Student: How does a small helical binder grip a surface where aromatic rings lie among acidic side chains and exposed backbone? That is the problem at this site on a serine/threonine kinase.

The target sequence is: MTTLKRIGKGAFTTAYLNEATQRVTLHSCDPYKEAMAWGWFPESPLFPAVEYVELGVYEMDYMPATRGLKSALQPDQWDLYQSLRAAANEWRANMARNNWRHSDSFSLLHTALSESAAFGLFPEAVQTIKEAVDACANFGSDVGFEISPRNVRANSAGQLVLMDVFFSLNKLIEVRK

The starting minibinder, 63 residues long, is: HYSPEMKPLADELVELGQKIKAIRKEIKAAEEPDPELEAEVNALKIKHFKVYYELKDVADREA

The two are predicted to dock like this:
């Protein structure tokens, strides 16, 4: 029996590290983890490889939290991160203007990404993210999008990895009740 | 660890997920788009979605 160490807990997900294997087990009620595990997302260094274990249980390689995200990312990847964070902020503002109607969440996210400075500066990265948004739309009825230091990492090459940036707005309400 | 009600749904979920992954690999390796493979994977995704939520409903009832 392998001893697992709890290394994180969020609204949807609890993460356990197997220190011997450097693998993380994720216990998650987030429907988009299921989509990632079965290959609904495009293949890209922007997304971690996530493997299915059983219902609500996934596995991936351990990526420790990045101390000093700005210094750990290559300069263009830091600019990508900041511009994606601005796009996420714009999406939230648009959602608020539409009274947080969850049925608008996908279209408003596409609009925020398409009109973002990120799309002008990093068209391939933003297109990849828009394909992931489309994958979420094939699997769920709404989407949240959050870019923050707790849900991104810098890999060993200084590239941005989006660990846990998509979630279900309806499911978030359910788990917080 | 699945109950007798959950086990057939859990098995079907894995079968559907594996089929979807395999066909998406074929689509990606193809030089040209293949609309029959695209339609097949879309049908499997719809079924996978239904099985996934049915299994979660059973799991919630038994919790």
């Amino acid at each position: 029996m392998t001893t697992l160490k709890r290394i994180g807990k969020g609204a949807f997900t609890t993460a356990y590290l197997n220190e011997a294997t450097q693998r993380v087990t994720l216990h998650s009620c987030d429907p988009y983890k299921e989509a990632m595990a079965w290959g609904w997302f495009p293949e890209s260094p922007l997304f971690p490889a996530v493997e299915y274990v059983e219902l609500g249980v996934y596995e991936m390689d351990y990526m420790p939290a990045t101390r000093g995200l700005k210094s750990a990312l290559q300069p263009d990847q830091w600019d990508l991160y900041q511009s994606l964070r601005a796009a996420a902020n714009e999406w939230r503002a648009n959602m608020a203007r539409n009274n947080w109607r969850h049925s608008d969440s996908f279209s408003l996210l596409h609009t925020a990404l398409s009109e973002s400075a990120a799309f002008g500066l990093f068209p391939e990265a933003v297109q990849t993210i828009k394909e992931a948004v489309d994958a979420c739309a094939n699997f769920g009825s709404d989407v949240g999008f959050e870019i923050s230091p707790r849900n991104v990492r810098a890999n060993s090459a200084g590239q941005l990895v989006l660990m846990d940036v998509f979630f279900s707005l309806n499911k978030l309400i359910e788990v917080r009740k | 660890h699945y109950s007798p009600e959950m086990k057939p749904l859990a098995d079907e979920l894995v079968e559907l997920g594996q089929k979807i992954k395999a066909i998406r690999k074929e689509i990606k390796a193809a030089e040209e788009p293949d609309p029959e493979l695209e339609a097949e994977v879309n049908a499997l995704k719809i079924k996978h979605f239904k099985v996934y939520y049915e299994l979660k409903d059973v799991a919630d009832r038994e919790a």

Tutor: It has to cover nonpolar surface while leaving polar groups with partners or access to water. All the structures here are computed, and every statement about binding is a prediction from a modeled interface, not a measurement. We compare each design with the parent sequence, meaning the best one so far.

Student: What does H48E do, in the binder's second helix?

Tutor: Predicted binding is much weaker. His48 rests against the target's Glu34, Trp38 and Phe139, whereas the glutamate design has no reliable placement, so its contacts are unknown. Repulsion from Glu34 is a plausible cause.

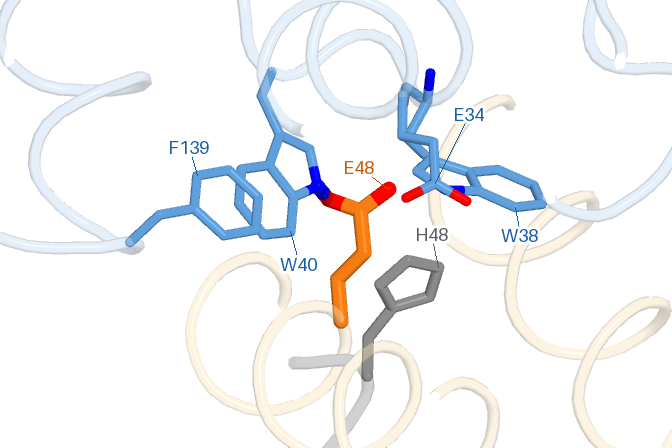
H48E, with the old side chain gray, the new one orange, and target Glu34, Trp38, Trp40 and Phe139 blue. Dashes in these pictures mark polar contacts in a single prediction; the discussion ignores those that don't recur across predictions.

Student: And F49V, next door?

Tutor: It is expected to enhance affinity greatly. Phenylalanine touches target Phe139, while valine touches both Phe139 and Trp40. Binder Tyr53 also reaches Phe139, although binder His48 loses its packing there and against target Glu34. A compact side chain may let the helix settle better. This becomes the parent sequence.

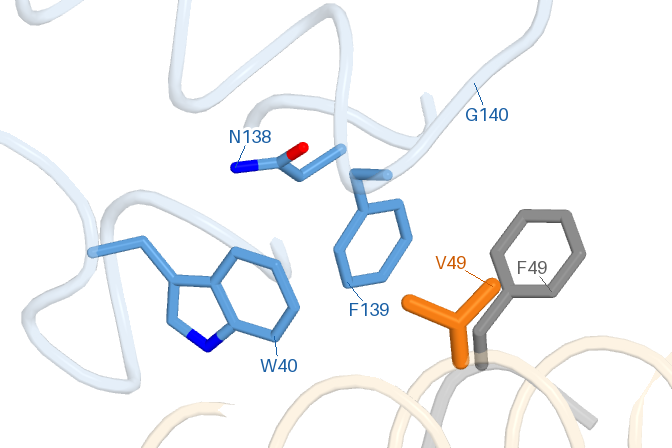
F49V beside target Trp40, Asn138 and Phe139.

Student: What about K28R in the first helix, together with I46Q in the second?

Tutor: Predicted binding is stronger, and both carry forward. Arg28 keeps lysine's salt bridge to target Glu43 and adds hydrogen bonds to the backbone of Gly39 and Phe41. Binder Ile20 also gains contact with target Trp40. Neither residue at position 46 steadily touches the target, so arginine seems the likelier contributor, but the substitutions aren't separated.

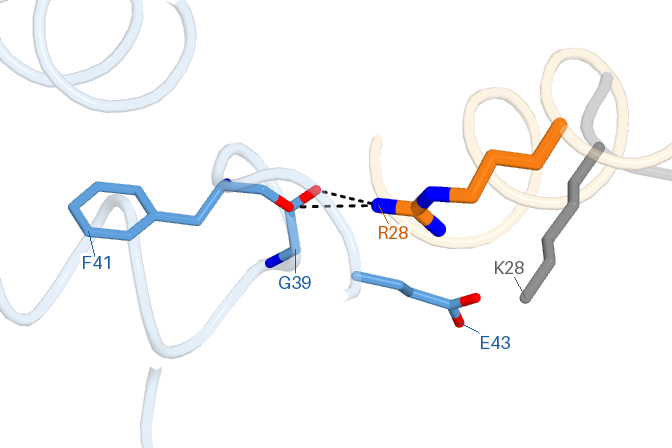
K28R beside target Gly39, Phe41 and Glu43.

Student: Suppose the first helix takes both R24Y and R28Y?

Tutor: The pair is expected to reduce affinity. The arginines' hydrogen bonds to the target backbone at Gly39, Trp40 and Phe41 disappear, as does the Glu43 salt bridge. Tyr24 lies against Gly39, and Tyr28 finds no lasting partner. Either substitution, or both, could be responsible.

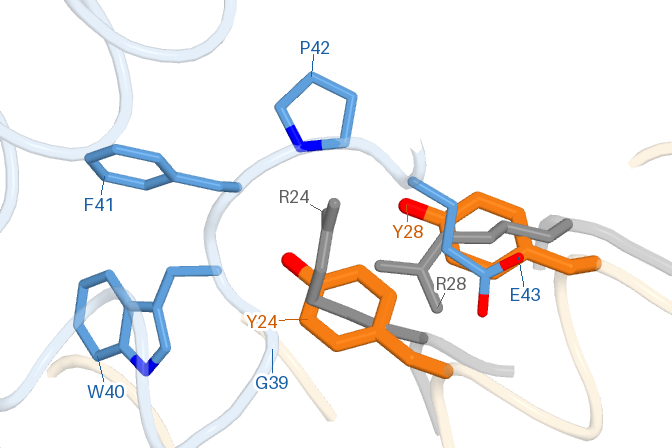
R24Y and R28Y beside target Gly39 through Glu43.

Student: How does R24L fare alone?

Tutor: Here predicted binding is stronger. Leucine gives up arginine's hydrogen bonds to the backbone of target Gly39 and Trp40 but stays against Trp40, and binder Arg28 loses its salt bridge. Perhaps a nonpolar side chain covers the tryptophan without the cost of stripping water from a charge. Leu24 joins the parent sequence.

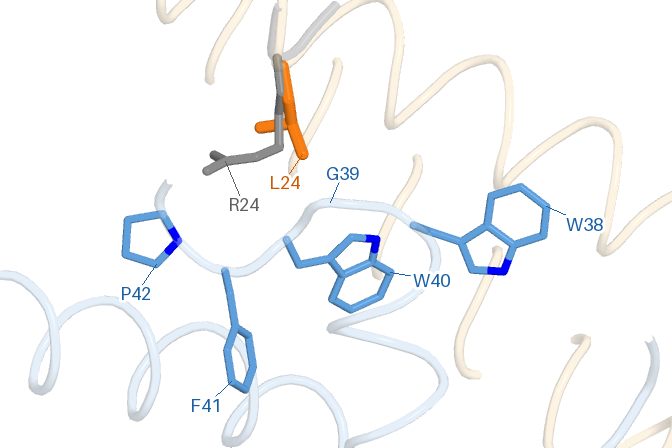
R24L beside target Trp38 through Pro42.

Student: What of I20V, a turn earlier?

Tutor: Predicted binding is about the same. Valine is a carbon shorter but still meets target Trp40, so that carbon appears dispensable. The parent sequence keeps isoleucine.

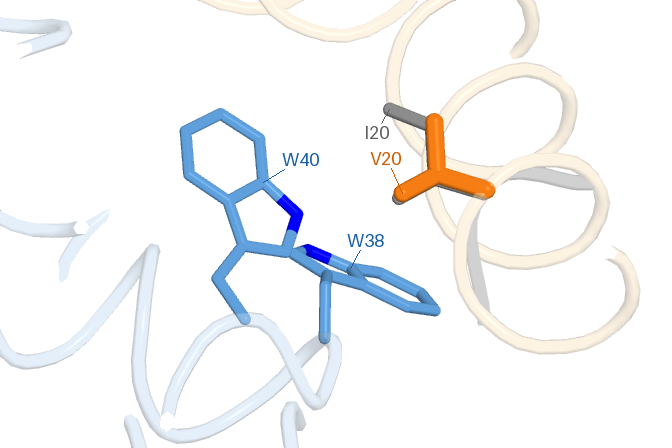
I20V beside target Trp38 and Trp40.

Student: And Y52K, in the binder's second helix?

Tutor: That is expected to reduce affinity. The tyrosine nestles among the target's Pro31, Glu34, Leu55 and Phe139. Lysine exchanges this for a salt bridge to Glu34, which apparently cannot make up for a broad ring's packing.

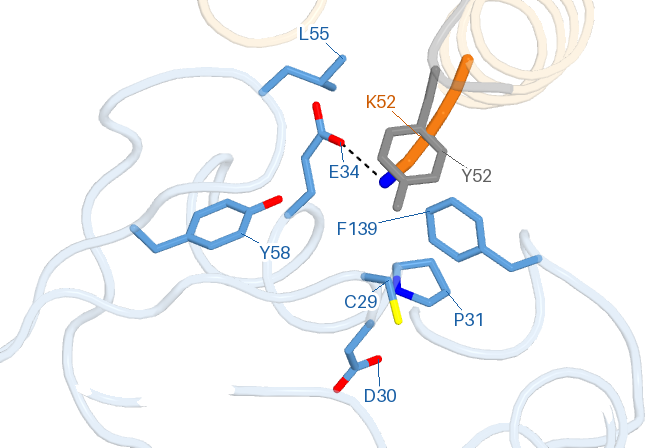
Y52K beside target Pro31, Glu34, Leu55 and Phe139.

Student: Back in the first helix, what does L24M do?

Tutor: Expected affinity is essentially unchanged. Methionine lies against target Trp40 as leucine does, suggesting that either nonpolar side chain serves. Leu24 stays.

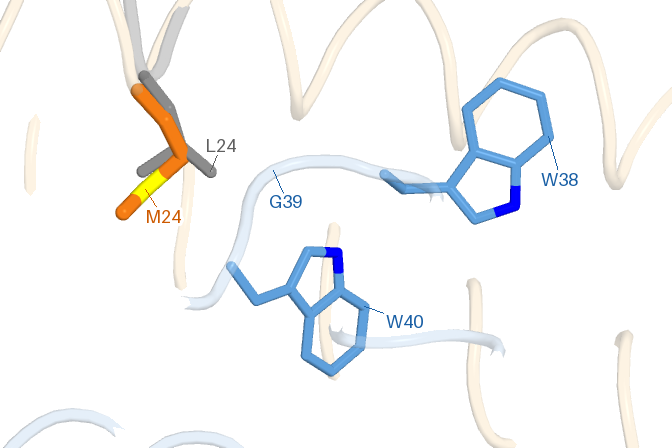
L24M beside target Trp38, Gly39 and Trp40.

Student: What happens with Y52A in the binder?

Tutor: Predicted binding is weaker. Alanine makes no steady contact where tyrosine spans target Pro31, Glu34, Leu55 and Phe139. As with lysine, binder His48 also loses target Trp38, and binder Leu13 loses the target's own Tyr52. The ring may therefore help seat other parts of the interface.

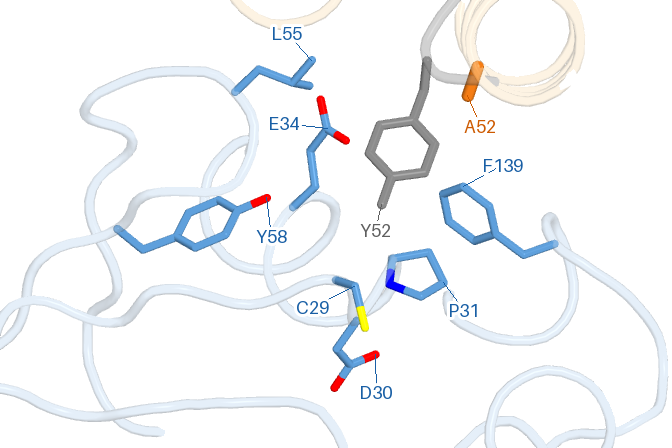
Y52A beside target Pro31, Glu34, Leu55 and Phe139.

Student: How about V49N?

Tutor: This substitution is expected to reduce affinity. In the parent sequence, valine touches target Trp40, Asn138 and Phe139. Asparagine keeps the aromatic contacts and hydrogen-bonds to the Asn138 backbone, but that bond may not repay the cost of burying an amide between rings.

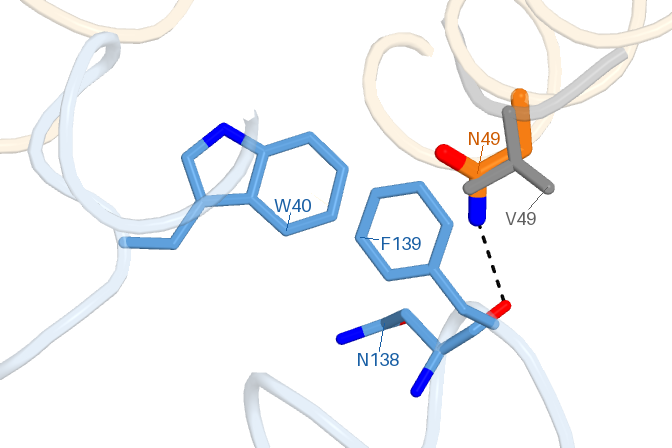
V49N beside target Trp40, Asn138 and Phe139.

Student: And I20S, in the first helix?

Tutor: Predicted binding holds about level. Serine replaces isoleucine's packing against target Trp40 with a hydrogen bond to it, seemingly an even trade. Ile20 remains.

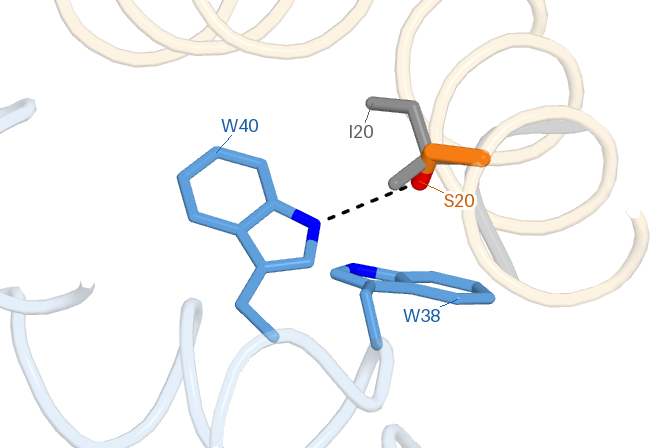
I20S beside target Trp38 and Trp40.

Student: What does K45W do in the second helix?

Tutor: It is expected to reduce affinity sharply. Like lysine, tryptophan contacts target Trp40, but binder Ile20 and Leu24 lose their hold on that residue, and binder Val49 loses target Asn138. Although new contacts form elsewhere, the bulky ring may crowd out its neighbors.

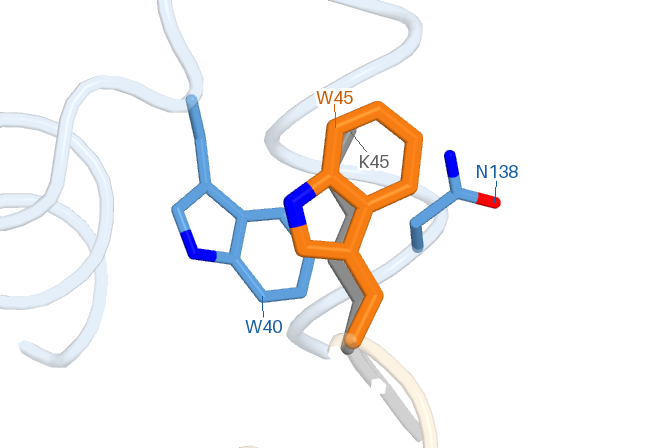
K45W beside target Trp40 and Asn138.

Student: What about H48F?

Tutor: There is no appreciable change in predicted binding. In the parent sequence, histidine hydrogen-bonds to target Glu34 and lies against Glu34, Trp38 and Trp40. Phenylalanine loses the bond, keeps the packing and adds target Phe139, which may compensate. His48 is retained.

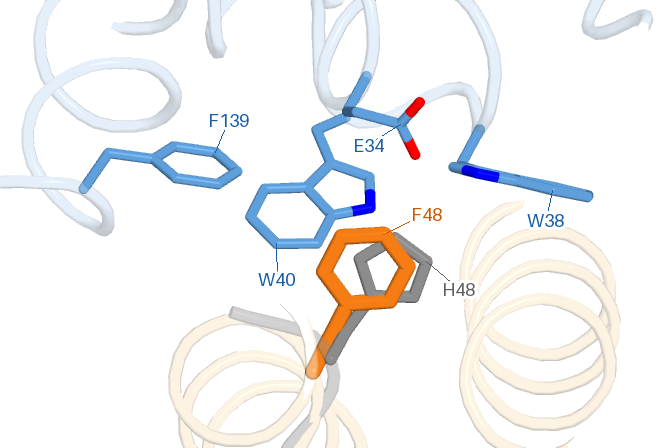
H48F beside target Glu34, Trp38, Trp40 and Phe139.

Student: And K56A, farther along that helix?

Tutor: Expected affinity stays about the same. Alanine removes a positive charge near target Lys171, but only grazes target Leu55, which lysine rests against. The effects may cancel, or both may be small. Lys56 stays.

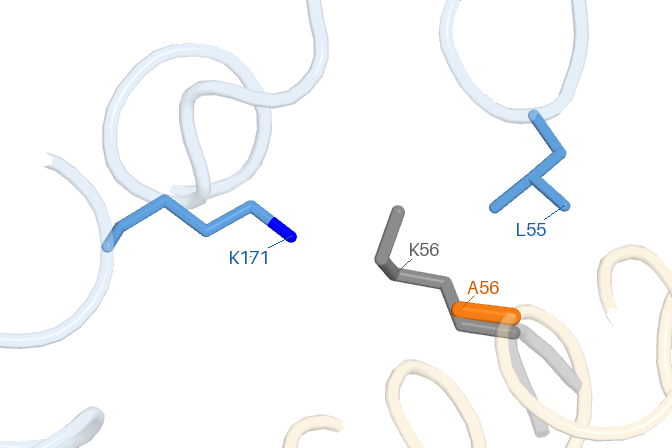
K56A beside target Leu55 and Lys171.

Student: How does the V49Y design compare?

Tutor: Its predicted binding is weaker. Tyrosine touches target Asn138 and Phe139 but lacks valine's contact with Trp40, as does the starting phenylalanine. Taken with asparagine, this suggests a preference for something both small and nonpolar.

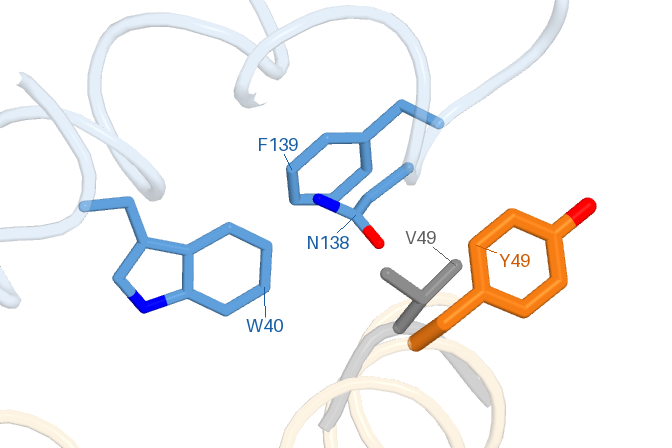
V49Y beside target Trp40, Asn138 and Phe139.

Student: What about Y2T, in the binder's opening loop?

Tutor: Predicted binding is much the same. Tyrosine's hydrogen bond to the backbone of target Leu55 goes, and threonine makes no stable contact, so the bond seems to contribute little. Tyr2 is kept.

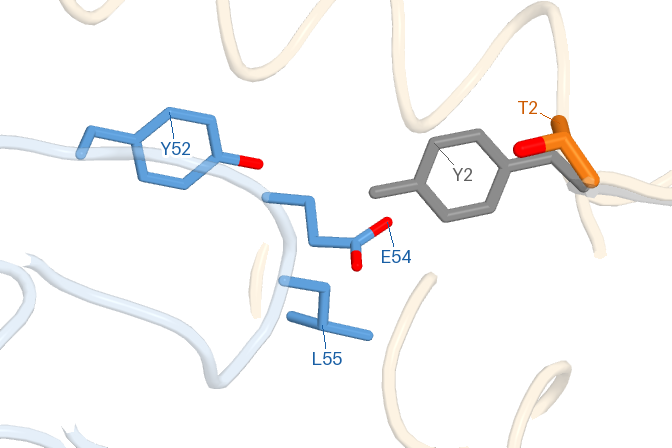
Y2T beside target Tyr52, Glu54 and Leu55.

Student: And Q18M with K45D, one in each helix?

Tutor: Together they are expected to reduce affinity. Position 18 still touches target Trp38 and position 45 still touches Trp40, so the contacts don't explain it. Aspartate might be unwelcome near this acidic surface, but its effect isn't isolated.

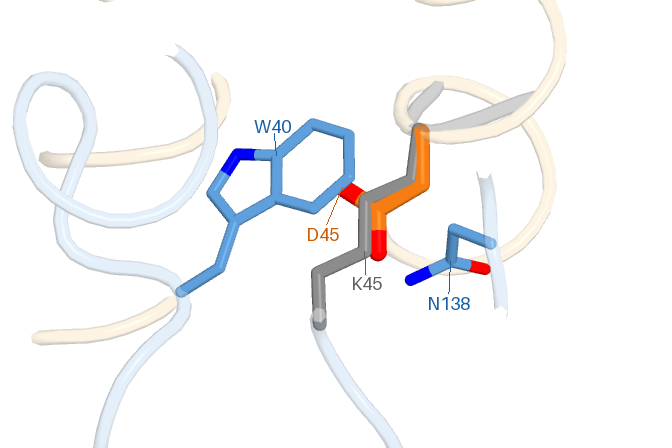
K45D beside target Trp40 and Asn138.

Student: What follows from combining R28L and H48A?

Tutor: Predicted binding is weaker. Leu28 loses arginine's hydrogen bonds to the backbone of target Gly39 and Phe41 and merely brushes Glu43. Ala48 keeps target Trp40 but loses Glu34 and Trp38. With both positions shedding contacts, the cost can't be assigned to either.

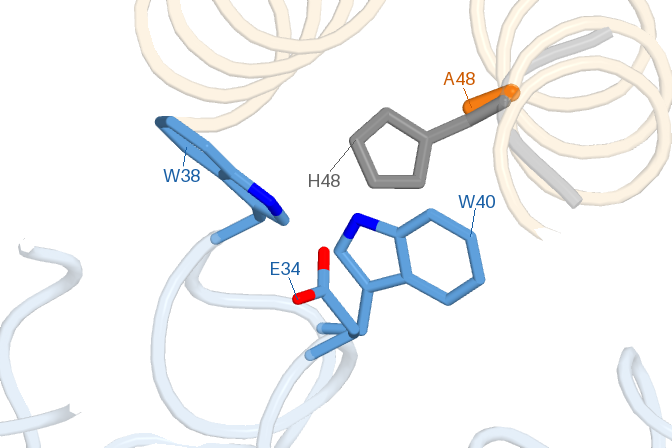
H48A beside target Glu34, Trp38 and Trp40.

Student: What does Y2P do?

Tutor: It leaves expected affinity about where it is, and the parent sequence stands. Like threonine, proline loses the hydrogen bond to target Leu55 and makes no lasting contact, again suggesting a tolerant position.

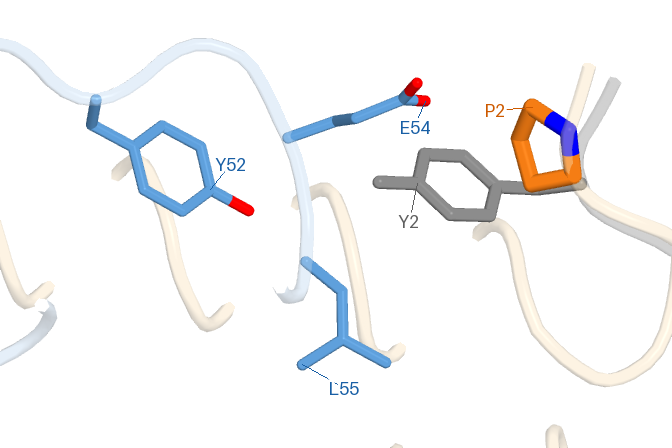
Y2P beside target Tyr52, Glu54 and Leu55.

Student: Which design is best overall?

Tutor: The one carrying R24L, K28R, I46Q and F49V. Its predicted binding is much stronger than the starting design's, and its interface is modeled with confidence.

Its sequence is: HYSPEMKPLADELVELGQKIKAILKEIRAAEEPDPELEAEVNALKQKHVKVYYELKDVADREA

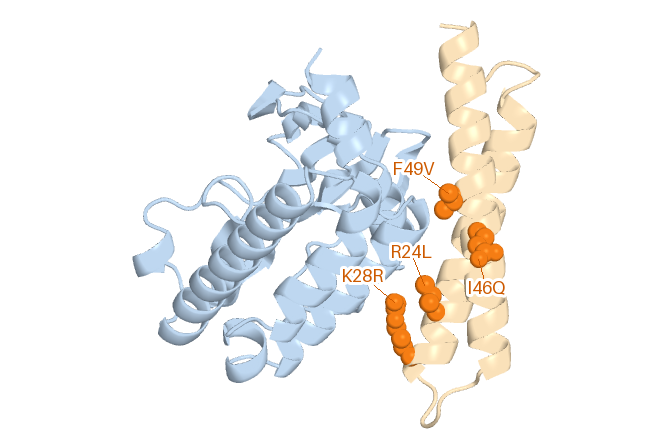
The final complex, with the target pale blue, the binder pale orange, and side chains that differ from the start as orange spheres.

Student: So what does this target want from a binder?

Tutor: The predictions favor well-fitted packing around the target's Trp38, Trp40 and Phe139. On the binder's second helix, that means compact, nonpolar valine at 49, a broad tyrosine at 52, and a ring, histidine or phenylalanine, at 48. On the first helix, they favor leucine or methionine at 24 against target Trp40, and probably arginine at 28 to bond with the target's loop backbone, though that evidence comes only from paired substitutions. Binder positions 2, 20 and 56 tolerate the alternatives considered.

The predictions argue against glutamate at 48, aromatic rings or asparagine at 49, lysine or alanine at 52, and tryptophan at 45. They also caution against giving up well-suited packing at 49 or 52 for the sake of a new hydrogen bond or salt bridge.